The target was a DUF5615 domain-containing protein from Bryobacterales.

Target sequence: MLTLLDENLPHSLRRLLKGHDVRTAAYQGWAGLTNGALLKAAEDAGFEVIVTADRGIRYQQNRRNSRVALIVLSDNDESVITSNADAILAAMRMAQPGAIVWVDLTE

Starting nanobody (VHH), numbered sequentially along the chain: QVQLVESGGGLVQTGGSLRLSCAASGRTSDIKIMGWFRQAPGKEREFVSSILLRHRVKFYANSVKGRFTISRDNAKNTVYLQMNSLKAEDTAVYYCAAISEFGAMDSPNDGDLYWGQGTQVTVSS

Folding the sequences together gives this model.
């Protein structure tokens, strides 16, 4: 899947999320976009999934017409995120168009 | 060659609770993820919750986060879905699902997806 990493996520996820086309917001030139603008830019560019640890995206979204799936990580610590790349891959496998999937990394 | 058996469905009032169980049998050694999907009349099957068995990482759809809890029996390939604060919109057939691989060994797309027969959950006022 064409996958966008929010700018606060470790860039090493690009290699760890094998089998997917993973790009960072910075590489797309979208650093600093607000959550709503980021979602629209990703949707217009054909992204299927956004991975984020930022609860603001889910807070600001009215999900009625968006087809981009959101994967929301419960922890923003780099070592926790990279140690759980398999969990992110699992969430991507289960994500349906427009779904929001919460990943509970506390365990 | 994986069989999934659900139980625990039924009729419950709004605000009530139910606990679903799903037991896996057969070739269970390769199951990596177990979880739940649901399908309401006239709607597509939608993701509810799942658990990554080895790491115990839990996943929730936004519509159930904070109300539903997935757990597993450490000694068995059995998962539970504790459903609290049930609403009319939770009415659906609930299906247990299992994914045998992430595709890490051969291909990203090789994991088999298995389904149970489904159990009806009906939430009435």
């Amino acid at each position: 899947m064409l996958t966008l990493l929010d700018e606060n996520l470790p860039h090493s996820l690009r290699r760890l999320l094998k089998g997917h086309d993973v790009r960072t917001a910075a590489y797309q030139g979208w650093a600093g976009l607000t959550n709503g603008a980021l979602l629209k830019a990703a949707e217009d560019a054909g992204f299927e999934v956004i991975v984020t640890a930022d609860r603001g995206i889910r807070y600001q979204q009215n999900r009625r017409n968006s087809r981009v799936a959101l994967i929301v990580l419960s922890d923003n610590d780099e070592s926790v995120i990279t140690s759980n790349a398999d969990a992110i891959l699992a969430a991507m496998r289960m994500a349906q168009p427009g779904a929001i999937v919460w990943v509970d990394l506390t365990e | 060659q994986v069989q999934l058996v659900e139980s625990g469905g039924g009729l419950v009032q709004t605000g009530g609770s139910l606990r679903l169980s799903c037991a896996a049998s057969g070739r269970t050694s390769d199951i990596k993820i177990m979880g739940w999907f649901r399908q309401a009349p006239g709607k597509e099957r939608e993701f509810v919750s799942s658990i990554l068995l080895r790491h115990r990482v839990k996943f929730y759809a936004n519509s159930v986060k904070g109300r539903f809890t997935i757990s597993r029996d450490n000694a068995k390939n059995t998962v539970y879905l504790q459903m609290n604060s049930l609403k009319a919109e939770d009415t659906a057939v609930y299906y247990c699902a299992a994914i045998s691989e992430f595709g890490a060994m051969d291909s990203p797309n090789d994991g088999d997806l298995y389904w149970g027969q489904g159990t009806q959950v009906t939430v009435s006022s």

Each effect described here rests on how a predicted interface was rated, so structures and outcomes alike were computed, not measured.

## Trial 1: F102P + G111S

The CDR3 pair F102P + G111S came out about level with the starting design in the prediction. The binder's F102 had rested against the target's A90, and the backbone of G111 had hydrogen bonded to the target's R93. Neither replacement held a lasting contact, suggesting that those interactions were dispensable at this stage. The starting design remained the baseline.

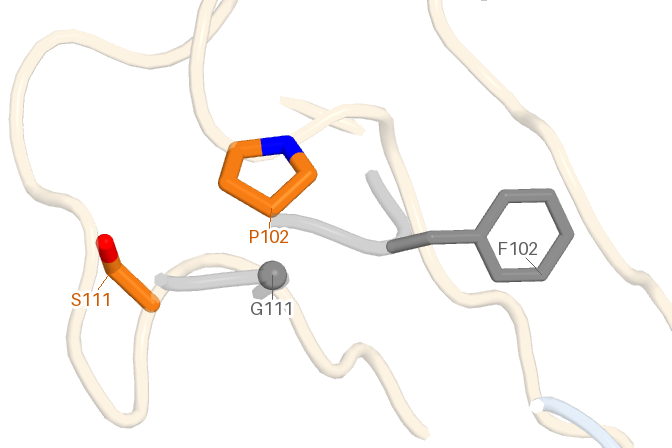
F102P + G111S, with the old binder overlaid on the new pose, old side chains in gray and new ones in orange; target residues, blue in close-ups, are too distant to appear. The close-ups each come from a single predicted structure, whose polar contacts are dashed; the text counts only contacts that most of the models share.

## Trial 2: D112E

D112E, also in CDR3, left the modelled interface about as good as before and was not kept. It lengthened an acidic side chain, but neither version consistently reached the target. The binder's F102 again lost the target's A90 without apparent cost.

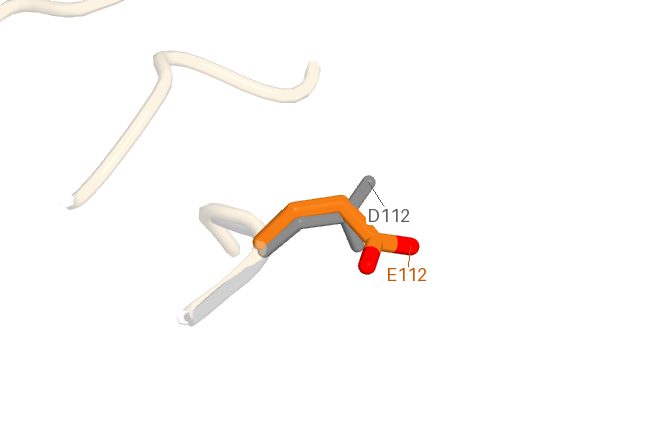
D112E, with no target residue near enough to be drawn.

## Trial 3: L52K + L113E

L52K + L113E was expected to reduce affinity and was dropped. In CDR2, K52 retained the leucine's contact with the target's A87 and added a salt bridge to D86. In CDR3, E113 paired with the target's R93, where leucine had made no regular contact. The binder's F102 came off A90.

The new charge pairs may not have repaid the cost of stripping water from charged groups, though the two edits could not be judged separately.

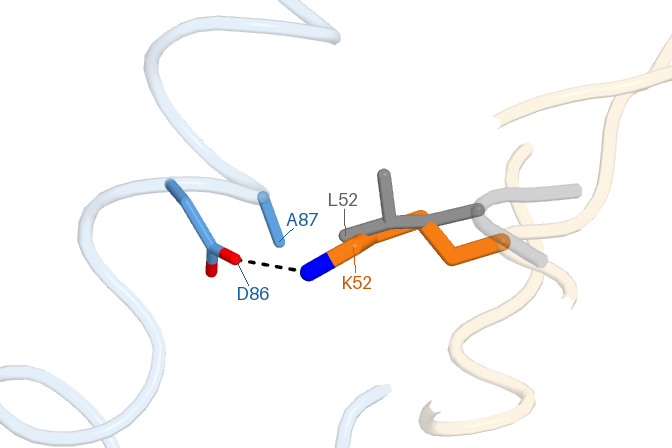
L52K beside the target's D86 and A87.

## Trial 4: P108L

With P108L in CDR3, the modelled interface improved. Proline had only grazed the target's R93, whereas leucine lay against it. Arginine has a hydrocarbon stem beneath its charged tip, and the longer nonpolar side chain probably covered that surface better. Removing proline may also have freed the loop backbone. P108L entered the baseline.

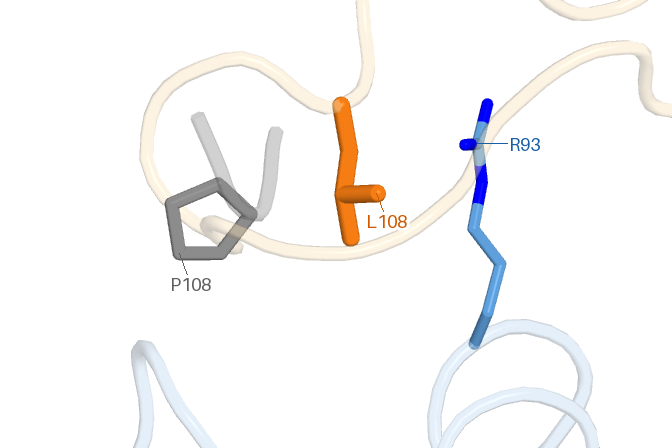
P108L and the target's R93, with the old binder overlaid on the new pose.

## Trial 5: K58S

K58S, in CDR2, came out far behind in the prediction and was discarded. The backbone hydrogen bond to the target's D104 survived, but serine, short and neutral, could not reproduce lysine's salt bridge to the target's E107. The binder's F102 also left the target's D86 and L89, its partners in this baseline. The lysine side chain thus appeared to matter, plausibly by complementing the acidic end of the target chain.

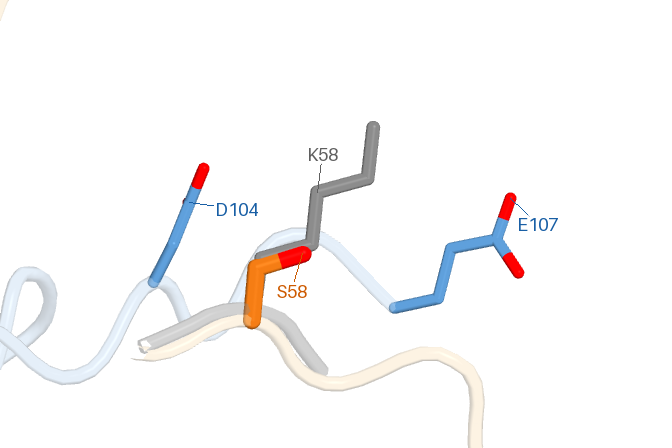
K58S with the target's D104 and E107.

## Trial 6: I99L

The modelled interface deteriorated with I99L in CDR3, so isoleucine stayed. Both isomers sat against the target's R93, leaving the result unexplained by the contacts. Isoleucine branches closer to the backbone, which might have suited the local shape better.

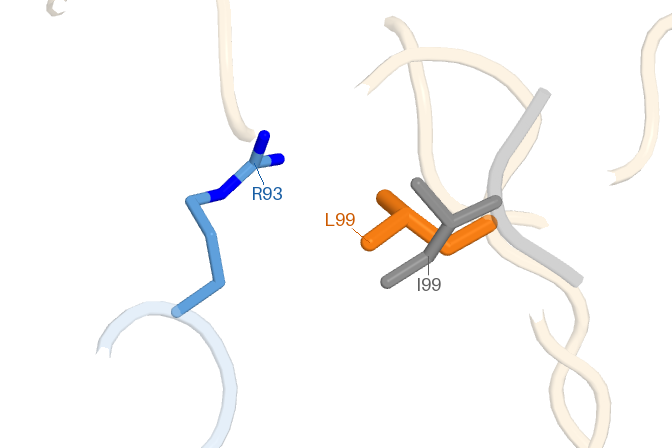
I99L next to the target's R93.

## Trial 7: H55K + F102L

H55K + F102L was expected to enhance affinity. In CDR2, histidine had scarcely reached the target's D86. Lysine leaned against that residue, formed a salt bridge with it, and hydrogen bonded to the target's N84 and the backbone of S83. In CDR3, position 102 exchanged the target's D86 and L89 for A90.

A long, flexible cation suited this polar end of the target helix and offered a plausible explanation, but neither edit was tested alone. Both joined P108L in the baseline.

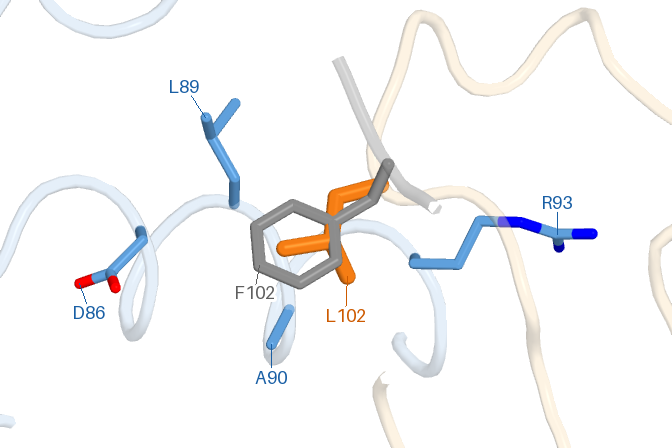
F102L among the target's D86, L89, A90 and R93.

## Trial 8: R54K + I99R

R54K + I99R fell behind the baseline in the prediction and was set aside. Position 54 in CDR2 had no persistent target contact with either residue. R99 still touched the target's R93, but brought a second positive charge close to it. Three binder contacts with the target helix also disappeared: I33 with A90, S50 with M94, and L52 with D86. Repulsion was a likely contributor, although I99L had shown this position to be sensitive even without a charge.

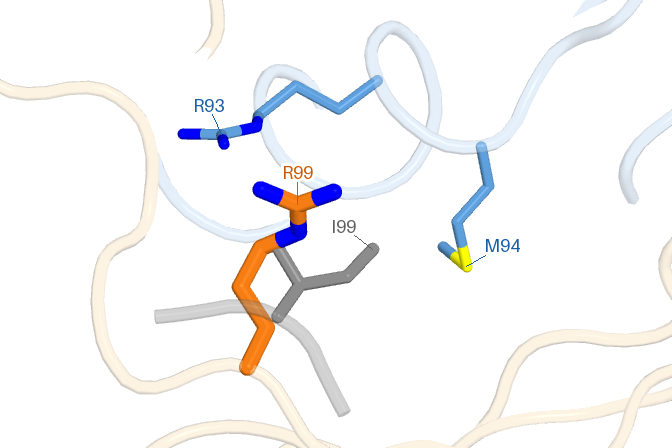
I99R near the target's R93 and M94.

## Trial 9: K55Y + V57N

K55Y + V57N, both in CDR2, was expected to leave affinity roughly unchanged and was not adopted. Tyrosine stayed against the target's D86 but gave up lysine's salt bridge and hydrogen bonds. N57 preserved valine's contact with the target's A87 and added hydrogen bonds to N84 and the backbone of D104. The binder's K65 gained a salt bridge to D104, while its F59 lost the target's V101. The new polar contacts may have offset the losses.

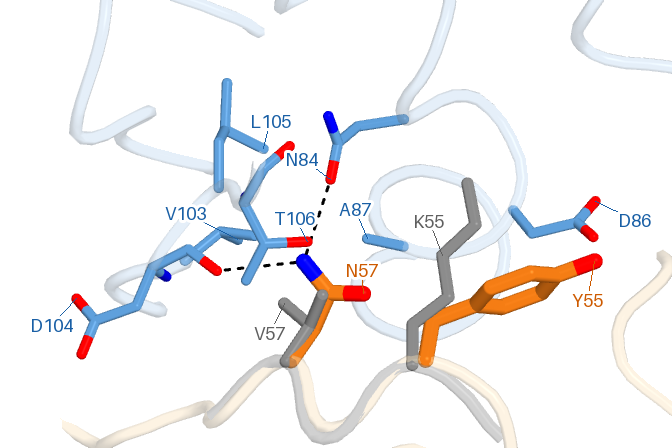
K55Y + V57N with the target's N84, D86, A87 and V103 through T106.

## Trial 10: F59M

F59M in CDR2 finished about even in the prediction, and the baseline kept phenylalanine. The ring had spanned a hydrophobic patch of the target, made of helix residues A87, A90, A91 and M94 and strand residues V101 and V103. Methionine retained A90, A91 and V103. The binder's S50 also lost M94, but its I33, F37 and I99 all picked up that residue. A flexible nonpolar side chain seemed tolerable here, perhaps because its neighbours compensated.

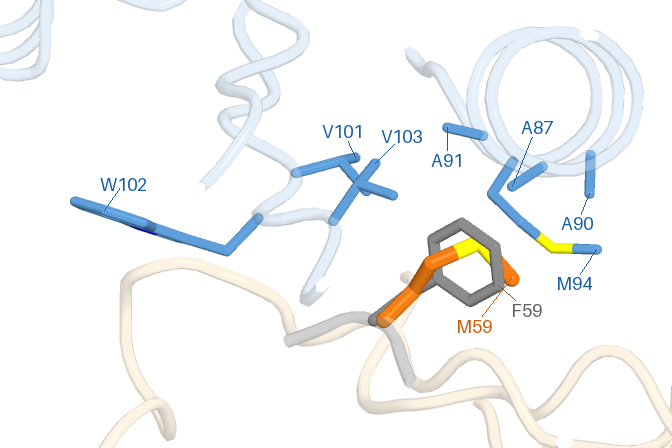
F59M facing the target's A87, A90, A91, M94 and V101 through V103.

## Trial 11: S50Y + L52D

The modelled interface deteriorated sharply with S50Y + L52D in CDR2, and neither edit was kept. Tyrosine touched the target's M94 as serine had, while D52 lost leucine's contacts with D86 and A87. The binder's I33 and F59 both came off A90, and its F47 came off M94. An acid was probably a poor neighbour for D86, and the bulky tyrosine may have crowded the surrounding packing.

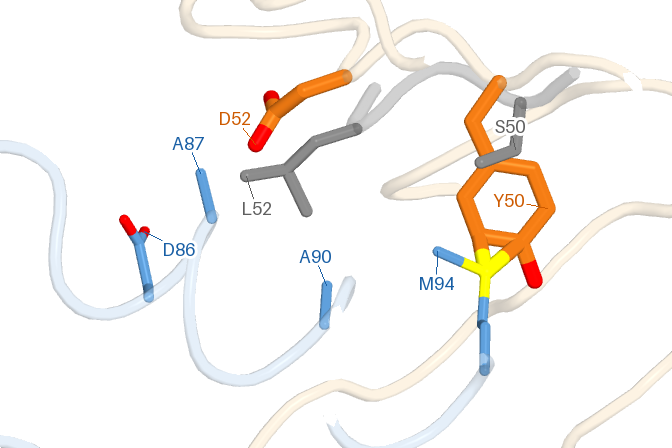
S50Y + L52D with the target's D86, A87, A90 and M94.

## Trial 12: V57S

V57S in CDR2 was expected to reduce affinity, so valine was retained. It had nestled against the target's A87, whereas serine merely brushed N84, A87, D104 and T106. Since asparagine had been tolerated alongside K55Y, the problem was more likely insufficient reach than polarity itself.

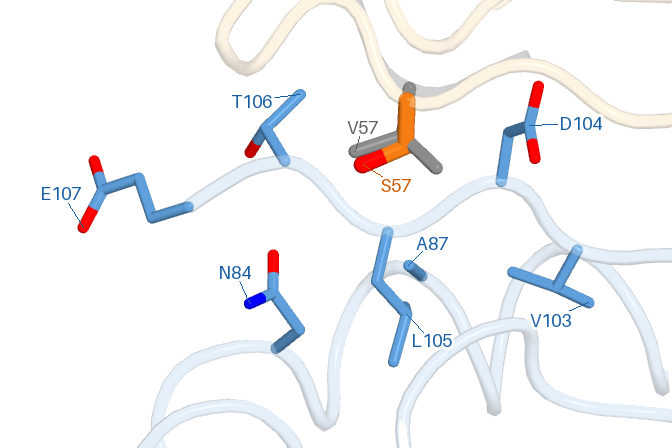
V57S amid the target's N84, A87 and V103 through E107.

## Trial 13: L52W + F59I

In the prediction, the CDR2 pair L52W + F59I trailed the baseline by a wide margin and was rejected. Tryptophan kept leucine's partners, the target's D86 and A87, but I59 reached only A91 and V103 of the hydrophobic patch. The binder's K55 lost its hydrogen bond to S83 and its packing against D86. Its I33 shifted from A90 to M94, and its N62 gained packing against the target's W102.

Tryptophan may have disturbed K55, and isoleucine may have filled the patch less well than flexible methionine, but their shares of the loss were unknown.

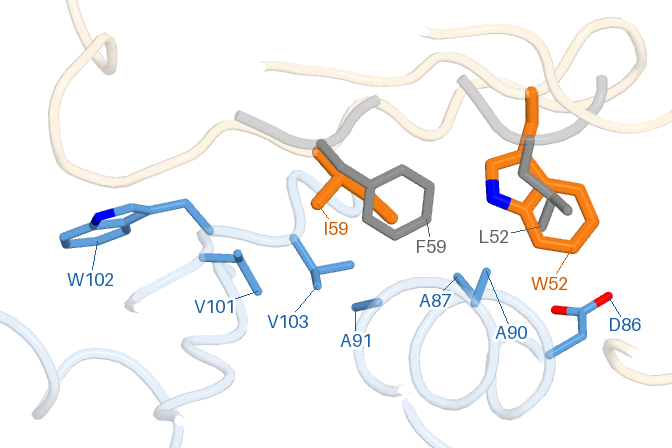
L52W + F59I with the target's D86, A87, A90, A91 and V101 through V103.

## Trial 14: L52D

L52D alone came out behind in the prediction and was dropped. Aspartate again failed to hold the target's D86 and A87, consistent with charge repulsion and the loss of a nonpolar surface. The binder's F59 lost V101, and its L102 lost A90. The setback was smaller than in trial 11, suggesting that S50Y had added a penalty there.

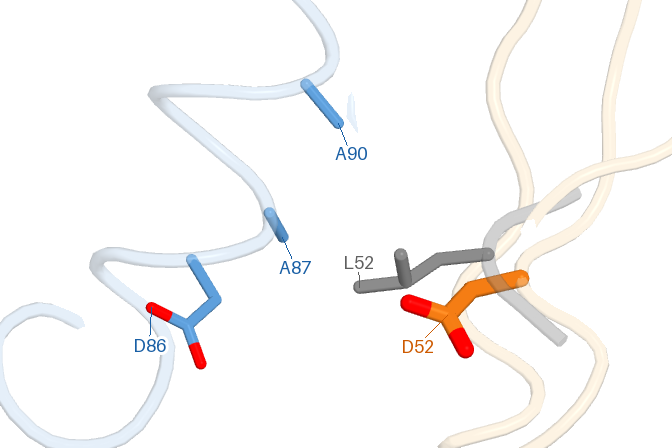
L52D opposite the target's D86, A87 and A90.

## Trial 15: K55I + D112R

K55I + D112R made the modelled interface deteriorate, and the baseline stood. Isoleucine only skimmed the target's N84, abandoning lysine's interactions with S83 and D86. In this baseline the binder's D112 had a salt bridge to the target's R93, which the like-charged R112 could not make. Either loss could have mattered, and unlike in trial 9, no new polar contacts compensated.

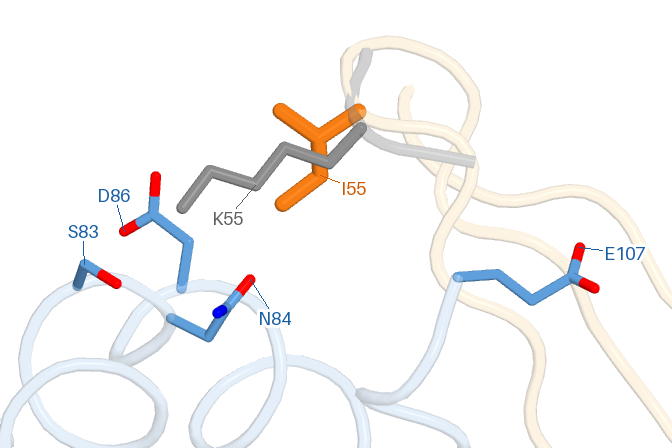
K55I with the target's S83, N84, D86 and E107.

## Trial 16: M105F

No clear change in affinity was expected from M105F in CDR3, which was not carried forward. Methionine had touched the target's M1, while phenylalanine found no stable partner. The binder's neighbouring A104 gained a contact with the target's H20, so this part of the loop appeared able to trade contacts at little cost.

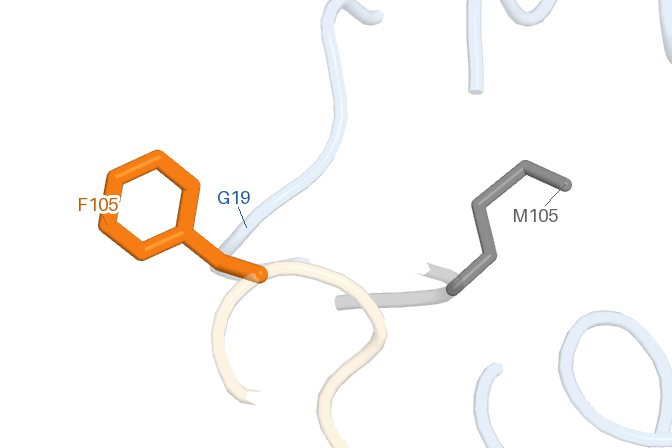
M105F and the target's G19, with the old binder overlaid on the new pose.

## Trial 17: G103T + L113I

The CDR3 pair G103T + L113I came out ahead in the prediction, and both edits entered the baseline. T103 lightly touched the target's K18, where glycine had had no regular partner. I113 settled against the target's R93, which leucine had only grazed, and the binder's L108 gained a contact with the target's Q96. Closer packing around R93 or a stiffer loop after replacing glycine could each have helped; the pairing left that open.

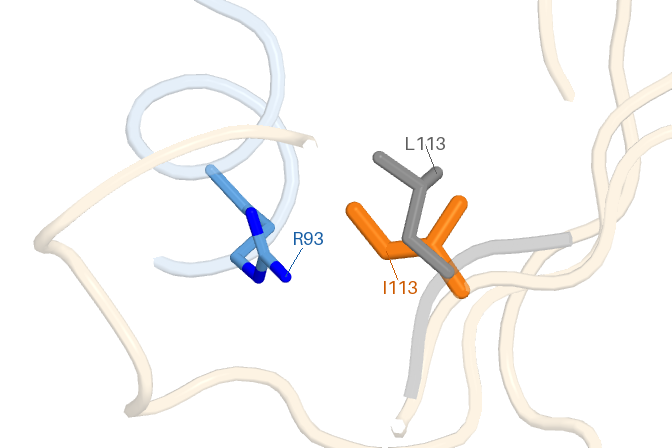
L113I against the target's R93.

## Trial 18: I33V + D112S

With I33V + D112S, the modelled interface was rated about the same, and the baseline was unchanged. In CDR1, the shorter valine weakened the contact with the target's A90 and just reached M94, which the binder's I99 now also touched. In CDR3, S112 replaced the salt bridge to the target's R93 with a hydrogen bond, suggesting that a neutral polar partner could serve there.

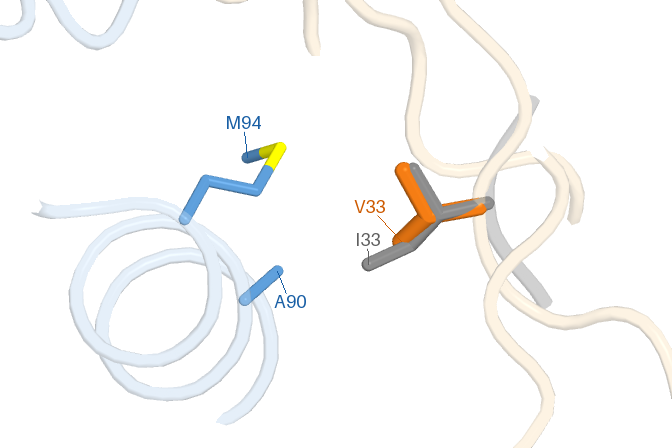
I33V near the target's A90 and M94.

## What the predictions favor

The best design carried H55K + F102L + G103T + P108L + L113I. It came out far ahead of the starting design in the prediction, with a confidently modelled interface.

Final sequence: QVQLVESGGGLVQTGGSLRLSCAASGRTSDIKIMGWFRQAPGKEREFVSSILLRKRVKFYANSVKGRFTISRDNAKNTVYLQMNSLKAEDTAVYYCAAISELTAMDSLNDGDIYWGQGTQVTVSS

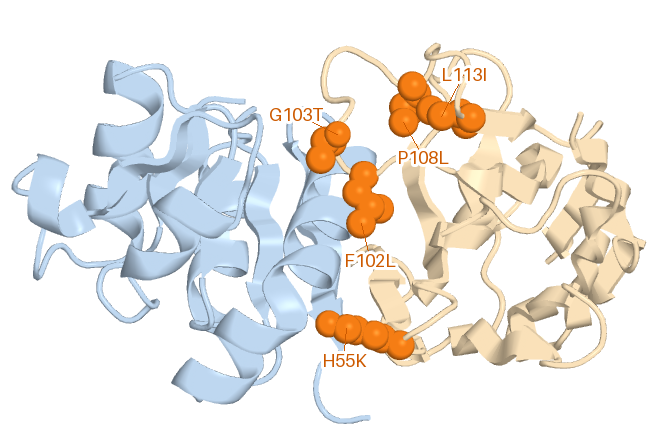
The whole final complex, with the target in pale blue, the binder in pale orange and side chains that differ from the start as orange spheres.

In the final model, the binder's K58, Y60 and N62 formed backbone hydrogen bonds with the target's strand at D104, W102 and I100. The binder's F47 and F59 covered the adjoining hydrophobic surface around M94 and V101. The predictions favored phenylalanine or methionine at 59, and leucine at 52 and valine at 57 against the target's A87.

At the acidic edge, they favored lysine at 55 facing the target's D86, although Y55 with N57 did about as well. Lysine was also preferred at 58, even though its salt bridge to E107 was not evident in the final model.

CDR3 gathered around the target's R93, with nonpolar packing from I99, A104 and I113, salt bridges from D110 and D112, and backbone hydrogen bonds from E101 and S107. The binder's L108 ended up against the target's Q96.

The predictions argued against aspartate at 52, serine at 57 or 58, and leucine at 99. On the weaker evidence of paired edits, they also disfavored bulky aromatics at 50 or 52, lysine at 52, isoleucine at 55 or 59, glutamate at 113, and arginine at 99 or 112 near the target's R93.